# Mutations in a minibinder against a TetR/AcrR family transcriptional regulator

Target, a TetR/AcrR family transcriptional regulator from Actinomycetes: MPPGRKYAKGAAKREEVLDAALELITQRGWDAVTIRELASIVGLSPTALVHHVGSKDELLLELLRRRDRPGGRSYEELDADAGFRLMLSGLQENRRVSGLSELYIRLSAEATAPDHLAHEFFRDRYRNLGQTGVRAFTEVEDAGRLPDGIDPATAALMVIGMIDGLELQSFFRPEIDVVTQVQAVLRLLGVDVDRLLDDIPSTEDAVSADIHHTAGPE

Starting binder: MSFFAFFFINPYRFRNDPRAVNVLDELLKFDEDNGDDSLTEEEIDELLDGLDPSQARYVAWRYMDEGGNAKTVDSMLRVILRRARRERRR

A model of the two together, with the target as the first chain:
Amino acid sequence: MPPGRKYAKGAAKREEVLDAALELITQRGWDAVTIRELASIVGLSPTALVHHVGSKDELLLELLRRRDRPGGRSYEELDADAGFRLMLSGLQENRRVSGLSELYIRLSAEATAPDHLAHEFFRDRYRNLGQTGVRAFTEVEDAGRLPDGIDPATAALMVIGMIDGLELQSFFRPEIDVVTQVQAVLRLLGVDVDRLLDDIPSTEDAVSADIHHTAGPE
Amino acid sequence: MSFFAFFFINPYRFRNDPRAVNVLDELLKFDEDNGDDSLTEEEIDELLDGLDPSQARYVAWRYMDEGGNAKTVDSMLRVILRRARRERRR
Repeated sequence: MPPGRKYAKGAAKREEVLDAALELITQRGWDAVTIRELASIVGLSPTALVHHVGSKDELLLELLRRRDRPGGRSYEELDADAGFRLMLSGLQENRRVSGLSELYIRLSAEATAPDHLAHEFFRDRYRNLGQTGVRAFTEVEDAGRLPDGIDPATAALMVIGMIDGLELQSFFRPEIDVVTQVQAVLRLLGVDVDRLLDDIPSTEDAVSADIHHTAGPE
Repeated sequence: MSFFAFFFINPYRFRNDPRAVNVLDELLKFDEDNGDDSLTEEEIDELLDGLDPSQARYVAWRYMDEGGNAKTVDSMLRVILRRARRERRR
């Protein structure tokens, strides 16, 4: 294709740099990502690298933007149960790969300054998380499972805050099991976590449940 | 960004891993050949056999990004979560 060959080649190099940066973060953490190291990996001068991706901060923000743009019709068609399964599976991966969580935590902390280049990204991200969380917990509310006194917006904020806070704490206290704690708050908010995990009672569990059977429904 | 996708993954982590690439290709080919039909959990469990948990999550998330069948996505997530639970019991 005559138009766009040079254009496509530049875009391919930019994607190669972003891939290398993600690999460095995943394998060696945030501090391993430097303009000099990335330039060396992809065979560019530092000046040429900056031409493709900008500053380190611009590069790091773009990595988060690429992560935040899940594509495809599938996300729109997930019901709340499938969505919570997606959330739990992702939190399990976060425990195995801490470098991207570190990127998020450190960049978001800097971005609280209103003139930071990432401020608008994080403001919009938290707004979108809240809005989609309201939709998720409206389904829980419609099923009659949301606790009295907790509206869907409050439930979403509790989960968002719990994840952010525990991910941060886990860098100081790695024994914290973020996934287990998020499951606990989801249970308190009326999400049937056992059903999400396909945790149908075994024969042992079914016998125990029968022993503790109460008279009457409720 | 969706509330459900609050996690952080490397979307390219296994792009050169032949096991993950082959499974992703089989899922996408199934959709091409079968339209809106979905895979059963048994079929998905067999396809994911031999992948470690991170590879399996990668495949599911890439499949979603490529516009994969939503019922197949949910079934993959159920299998993945069930396998993680069995690992804890062992």

All structures and outcomes described here are computational predictions, not measurements.

## S54D

If S54D is introduced into the starting binder, binding is predicted to weaken sharply. Binder Ser54, in helix 3, hydrogen-bonds to target Glu93 and Arg96. Aspartate loses these bonds and places a negative charge beside Glu93, whose salt bridge with binder Arg13 also disappears. Repulsion is the likely cause, and the starting design remains the current lead.

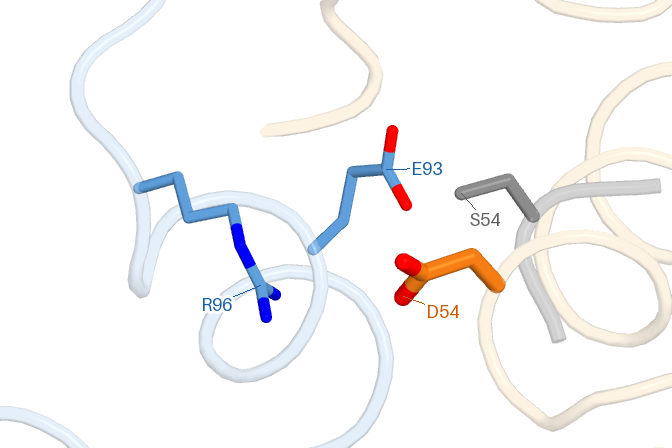
S54D near target Glu93 and Arg96, with the old side chain in gray, the new one in orange and target residues in blue. Each close-up shows one of several predicted models, with close polar atoms joined by dashes; the discussion ignores those that don't recur across predictions.

## D74E, R78H and R88H

In the D74E/R78H/R88H mutant, the predicted interaction is greatly weakened. All three sites lie in binder helix 4. Asp74 forms a salt bridge with target Arg85, whereas the longer glutamate bonds to the backbone of target Asp79, close to its negative charge. Binder His78 still packs against target Arg85 without arginine's like charge, and position 88 has little contact either way. The lost bridge is a plausible cause, though not isolated here.

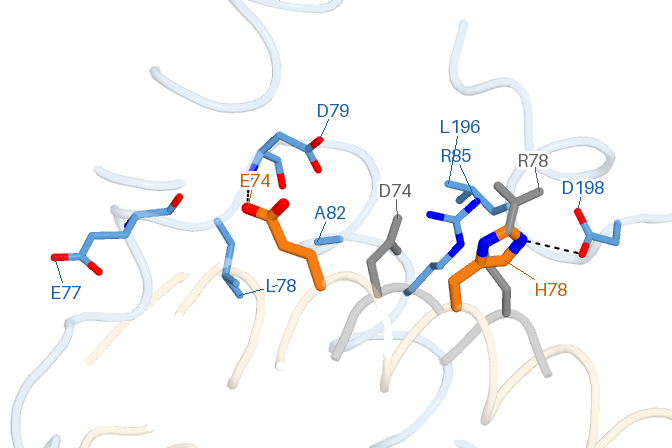
D74E and R78H near target Asp79, Ala82, Arg85 and Asp198.

## R57L

With R57L in place, the binder is predicted to underperform the current lead. Binder Arg57, in helix 3, hydrogen-bonds to target Gln92 and forms a salt bridge with target Glu93, although it lies near the positive target Arg96. Leucine removes that repulsion but only packs against target Ser89 and Glu93. This polar patch appears to want a hydrogen-bonding partner.

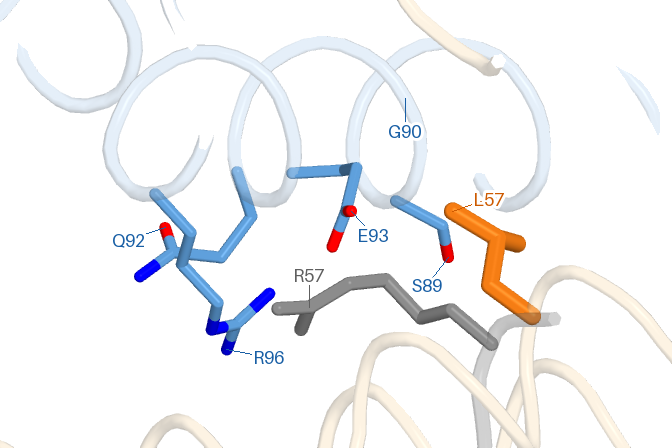
R57L near target Ser89, Gln92, Glu93 and Arg96.

## F7A, G68N and R85Y

Computed against the current lead, F7A/G68N/R85Y is strongly negative for binding. In the binder's N-terminal loop, Ala7 keeps a backbone hydrogen bond to target Arg67 but loses phenylalanine's packing against target Arg67, Leu86 and Gly90. Binder Asn68, in the loop after helix 3, lacks glycine's backbone bond to target Ser74. Binder Tyr85, in helix 4, gives up a salt bridge with target Asp199. The pose also shifts, so no single loss can be blamed.

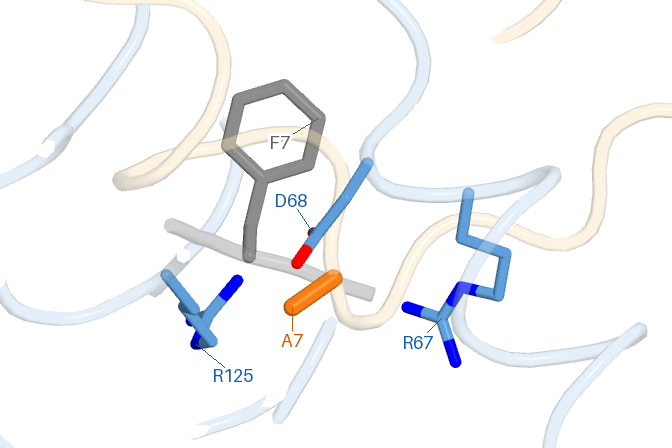
F7A near target Arg67, Asp68 and Arg125, with the old binder superposed on the new pose.

## D74W

If D74W is introduced, predicted binding falls steeply. Binder Asp74 rests against target Ala82 and pairs with target Arg85. Tryptophan is bulky and cannot supply the negative charge. The mutant yields no reliable pose, so its contacts cannot be interpreted.

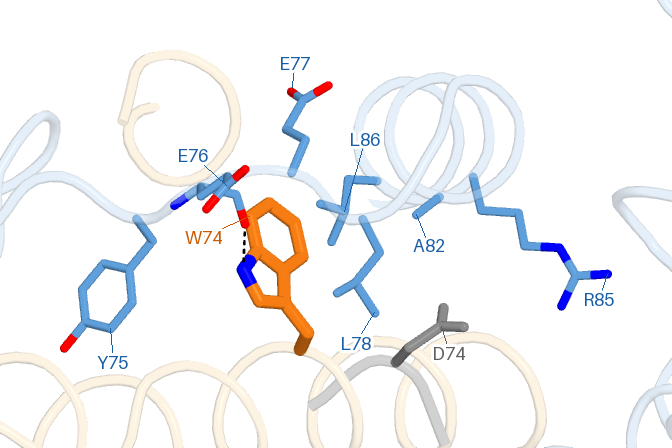
D74W near target Glu77, Ala82, Arg85 and Leu86.

## F4S, F8L and E41Y

In the F4S/F8L/E41Y mutant, the predicted interaction is roughly preserved. In the binder's N-terminal loop, Ser4 gives up phenylalanine's packing against target Ala80, Gly83, Phe84 and Ala136, while Leu8 still reaches target Arg67, Leu100 and Tyr104. In binder helix 2, Tyr41 removes a negative charge near target Asp198. That relief or the accompanying shift in pose may offset the lost packing, but the contacts do not settle this. The current lead is retained.

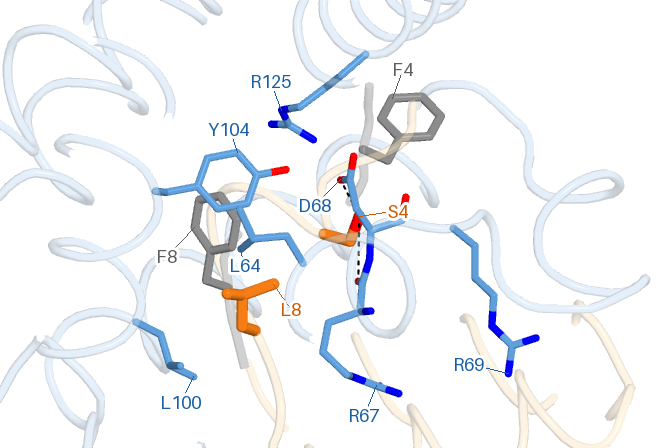
F4S and F8L near target Arg67, Asp68, Leu100, Tyr104 and Arg125.

## D74A

With D74A in place, the binder is predicted to fall far behind the current lead, and no dependable pose emerges. Alanine removes the carboxylate that pairs with target Arg85 without adding bulk. Taken with the tryptophan and glutamate mutants, this suggests that binder position 74 needs a negative charge at aspartate's reach.

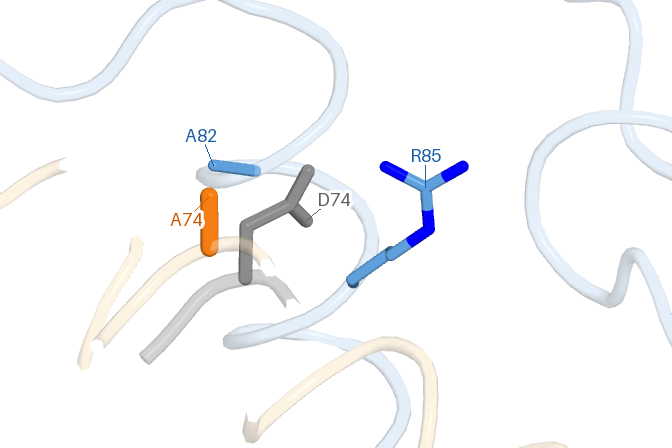
D74A near target Ala82 and Arg85.

## R85Y

Compared with the current lead, R85Y alone is computed to be unfavorable for binding. Binder Arg85 packs against target Leu197 and forms a salt bridge with target Asp199. Tyrosine packs against target Leu197 and Asp198 but offers no positive charge, which this acidic stretch seems to prefer.

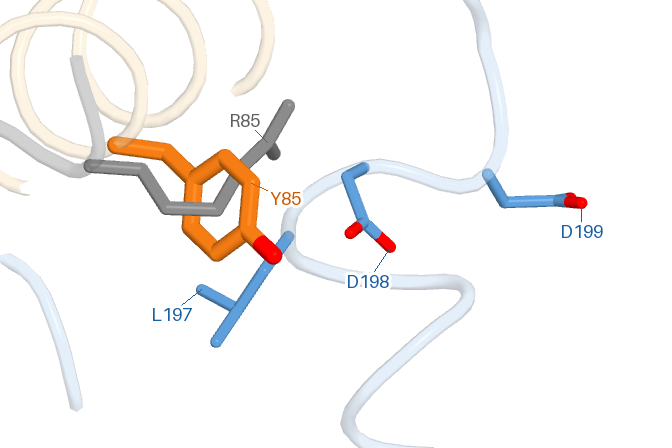
R85Y near target Leu197, Asp198 and Asp199.

## R57N

If R57N is introduced, binding is expected to improve. Asparagine gives up arginine's bonds to target Gln92 and Glu93, but hydrogen-bonds to target Ser89, still packs against Glu93 and brings no charge near target Arg96. Leucine also removed the charge, so the benefit probably lies in being both neutral and polar. Elsewhere, binder Arg89 gains a salt bridge with target Asp205. This mutant becomes the current lead.

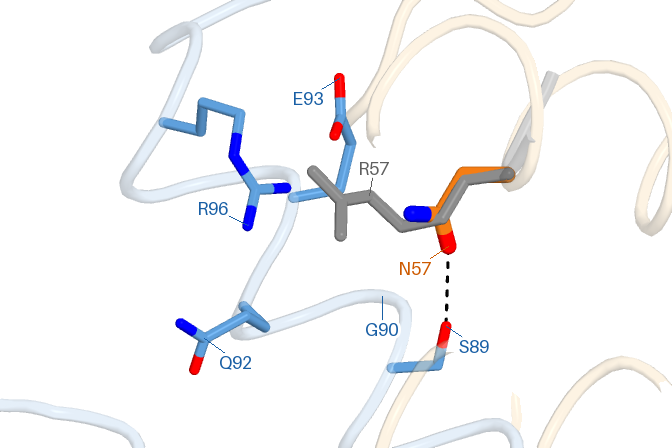
R57N near target Ser89, Gln92, Glu93 and Arg96.

## F6M, E41V and M64L

In the F6M/E41V/M64L mutant, the predicted interaction is strengthened. In the binder's N-terminal loop, Met6 packs against target Leu129, Ile160, Ile163 and Asp164, as phenylalanine did, though a backbone bond to target Arg125 is lost. Binder Leu64, in helix 3, keeps methionine's packing against target Ser74, Tyr75 and Leu86, while a backbone bond to Ser74 passes from it to binder Gly67. Binder Val41 makes no consistent contact, and the glutamate made little. These similar contacts do not explain the gain or assign it to one mutation. All three are carried forward with R57N in the current lead.

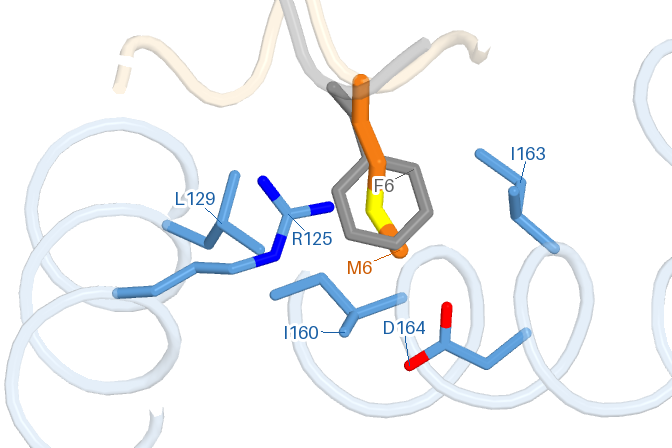
F6M near target Arg125, Leu129, Ile160, Ile163 and Asp164.

## F4M, M6S and V41I

With F4M, M6S and V41I in place, the binder is predicted to underperform the current lead. Binder Met4 packs against target Gly83 and Thr132 but loses phenylalanine's contacts with target Ala80, Phe84 and Ala136 and its backbone bond to target Met87. Binder Ser6 leaves the hydrophobic patch around target Ile160, and binder Ile41 only grazes target Asp198. The pose shifts. Since an earlier combination tolerated serine at position 4, position 6 is the stronger suspect.

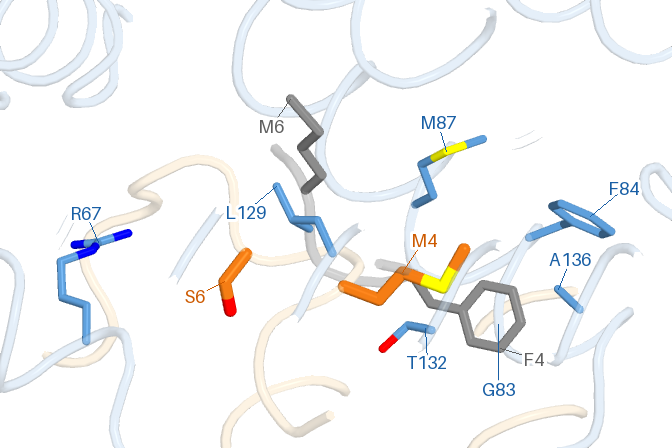
F4M and M6S near target Gly83, Phe84, Met87, Leu129 and Thr132.

## M1E, M6D and N57R

Relative to the current lead, M1E/M6D/N57R is computed to be highly detrimental to binding. Binder Glu1 loses methionine's packing against target Arg67, Asp68 and Leu129. Binder Asp6 forms a salt bridge with target Arg125 but abandons target Leu129, Ile160 and Ile163. Binder Arg57 regains its bridge with target Glu93 and its like-charge approach to target Arg96, reversing a favorable mutation. All three may contribute, and the added bridges do not compensate.

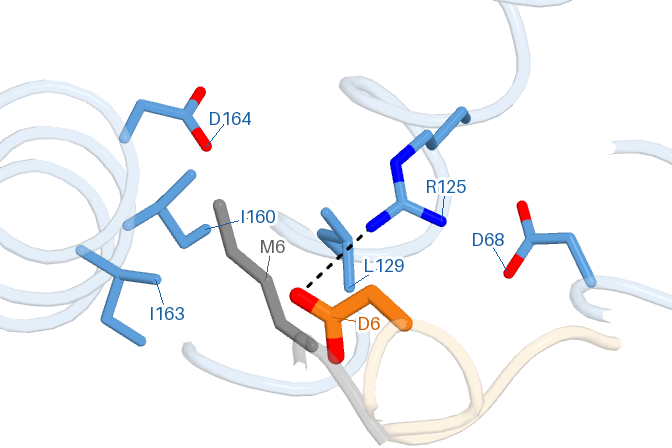
M6D near target Arg125, Leu129, Ile160, Ile163 and Asp164.

## N10G

If N10G is introduced, predicted binding stays about the same. Binder Asn10, in the N-terminal loop, packs against target Leu22, whereas glycine only brushes target Leu100. The loop rearranges locally, with binder Phe7 moving its backbone bond from target Arg67 to target Asn94. The asparagine side chain seems dispensable, but the mutation is not adopted.

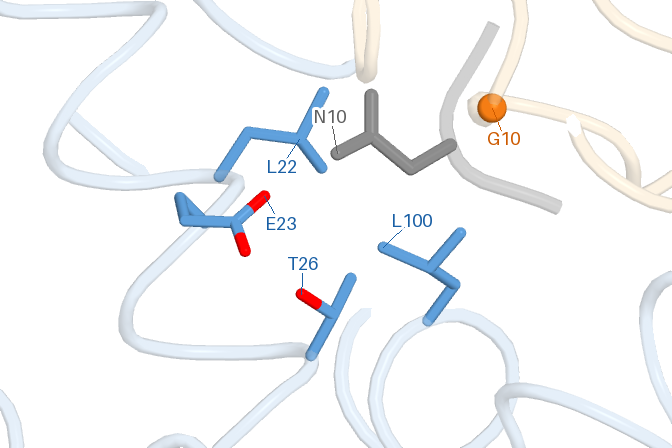
N10G near target Leu22, Glu23, Thr26 and Leu100.

## M1T, F7H and E42F

In the M1T/F7H/E42F mutant, the predicted interaction is essentially unchanged. Binder Thr1 stays against target Asp68 and Leu129 and adds a hydrogen bond to Asp68. Binder His7 retains the backbone bond to target Arg67 and packing against target Met87 and Gly90, but loses target Leu86 and Leu91. In binder helix 2, Phe42 reaches target Pro201, where glutamate had no stable contact. Binder Asn57 loses its bond to target Ser89. Gains and losses may cancel, and the current lead stands.

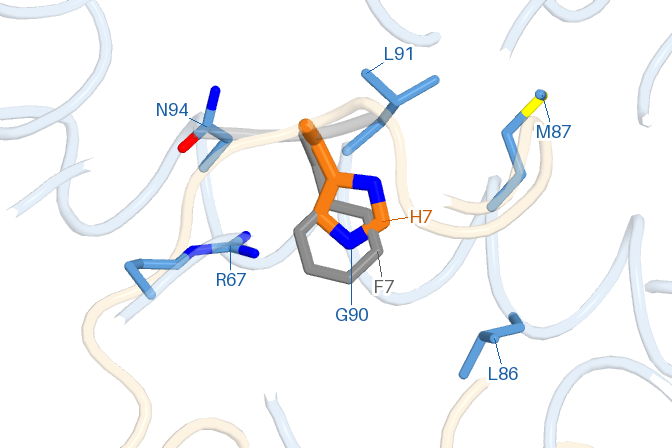
F7H near target Arg67, Leu86, Met87, Gly90 and Leu91.

## F8A

With F8A in place, the binder is predicted to match the current lead, which is kept. Binder Phe8 packs against target Leu100, Ser101, Tyr104, Ile163 and Glu167. Alanine loses only Ile163 and Glu167, and its backbone bonds to target Asn94 instead of Leu100. The ring therefore appears to add little, consistent with the earlier combination that tolerated leucine here.

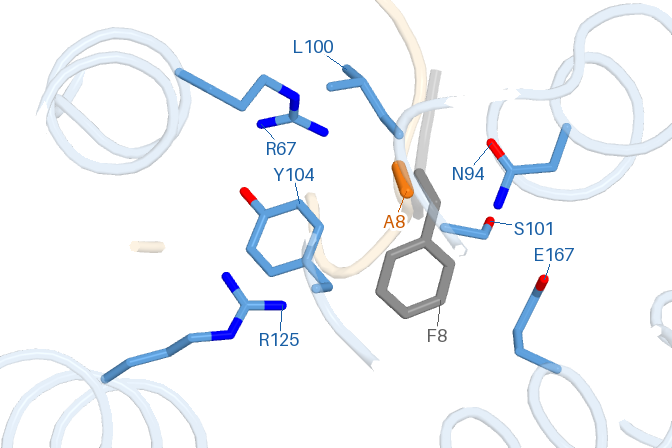
F8A near target Asn94, Leu100, Ser101, Tyr104 and Glu167.

## A5E

Computed against the current lead, A5E is negative for binding. Binder Ala5, in the N-terminal loop, makes a backbone hydrogen bond to target Arg67. Glutamate loses this bond and packs against target Arg67 and Asp68, next to the latter's negative charge. The pose shifts, and binder Phe3 loses its packing on target Met87 and its backbone bond to target Thr132. Repulsion and added bulk may displace the loop.

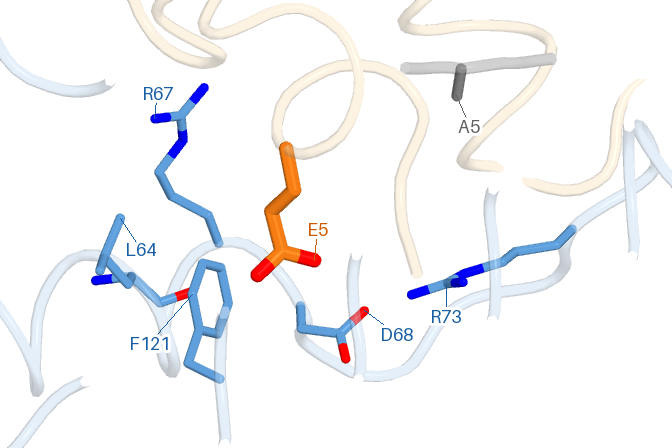
A5E near target Leu64, Arg67 and Asp68, with the old binder superposed on the new pose.

## Final design

The best design carries F6M, E41V, R57N and M64L. It is predicted to bind far better than the starting binder, and its interface is modelled with confidence.

Final binder: MSFFAMFFINPYRFRNDPRAVNVLDELLKFDEDNGDDSLTVEEIDELLDGLDPSQANYVAWRYLDEGGNAKTVDSMLRVILRRARRERRR

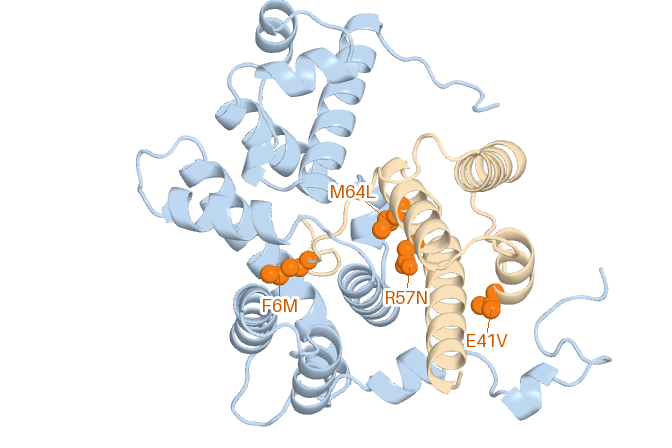
The final complex, with the target in pale blue, the binder in pale orange and side chains that differ from the start as orange spheres.

## What the target wants from a binder

The predictions favor a largely hydrophobic N-terminal loop with backbone bonds to target Arg67, Met87 and Thr132. Binder Phe3, never mutated, packs extensively around target Met87, Phe137 and Ile160. Binder position 6 suits methionine or phenylalanine against target Leu129, Ile160 and Ile163, and position 5 suits alanine. Binder positions 8 and 10 accept small residues, while positions 1, 4 and 7 tolerate change in some combinations.

Along the binder's helices, the predictions favor serine at 54 and neutral, polar asparagine at 57, facing target Glu93 and its neighbors. Binder Leu64 supplies hydrophobic packing against target Tyr75 and Leu86. Aspartate at binder position 74, paired with target Arg85, appears the strictest requirement, and arginine at binder position 85 complements target Asp198 and Asp199.

The predictions argue against acidic residues at binder positions 5 and 54, leucine at 57, and loss of the charges at 74 and 85. Small polar or acidic residues at binder position 6 also look unfavorable, although they were examined only alongside other mutations.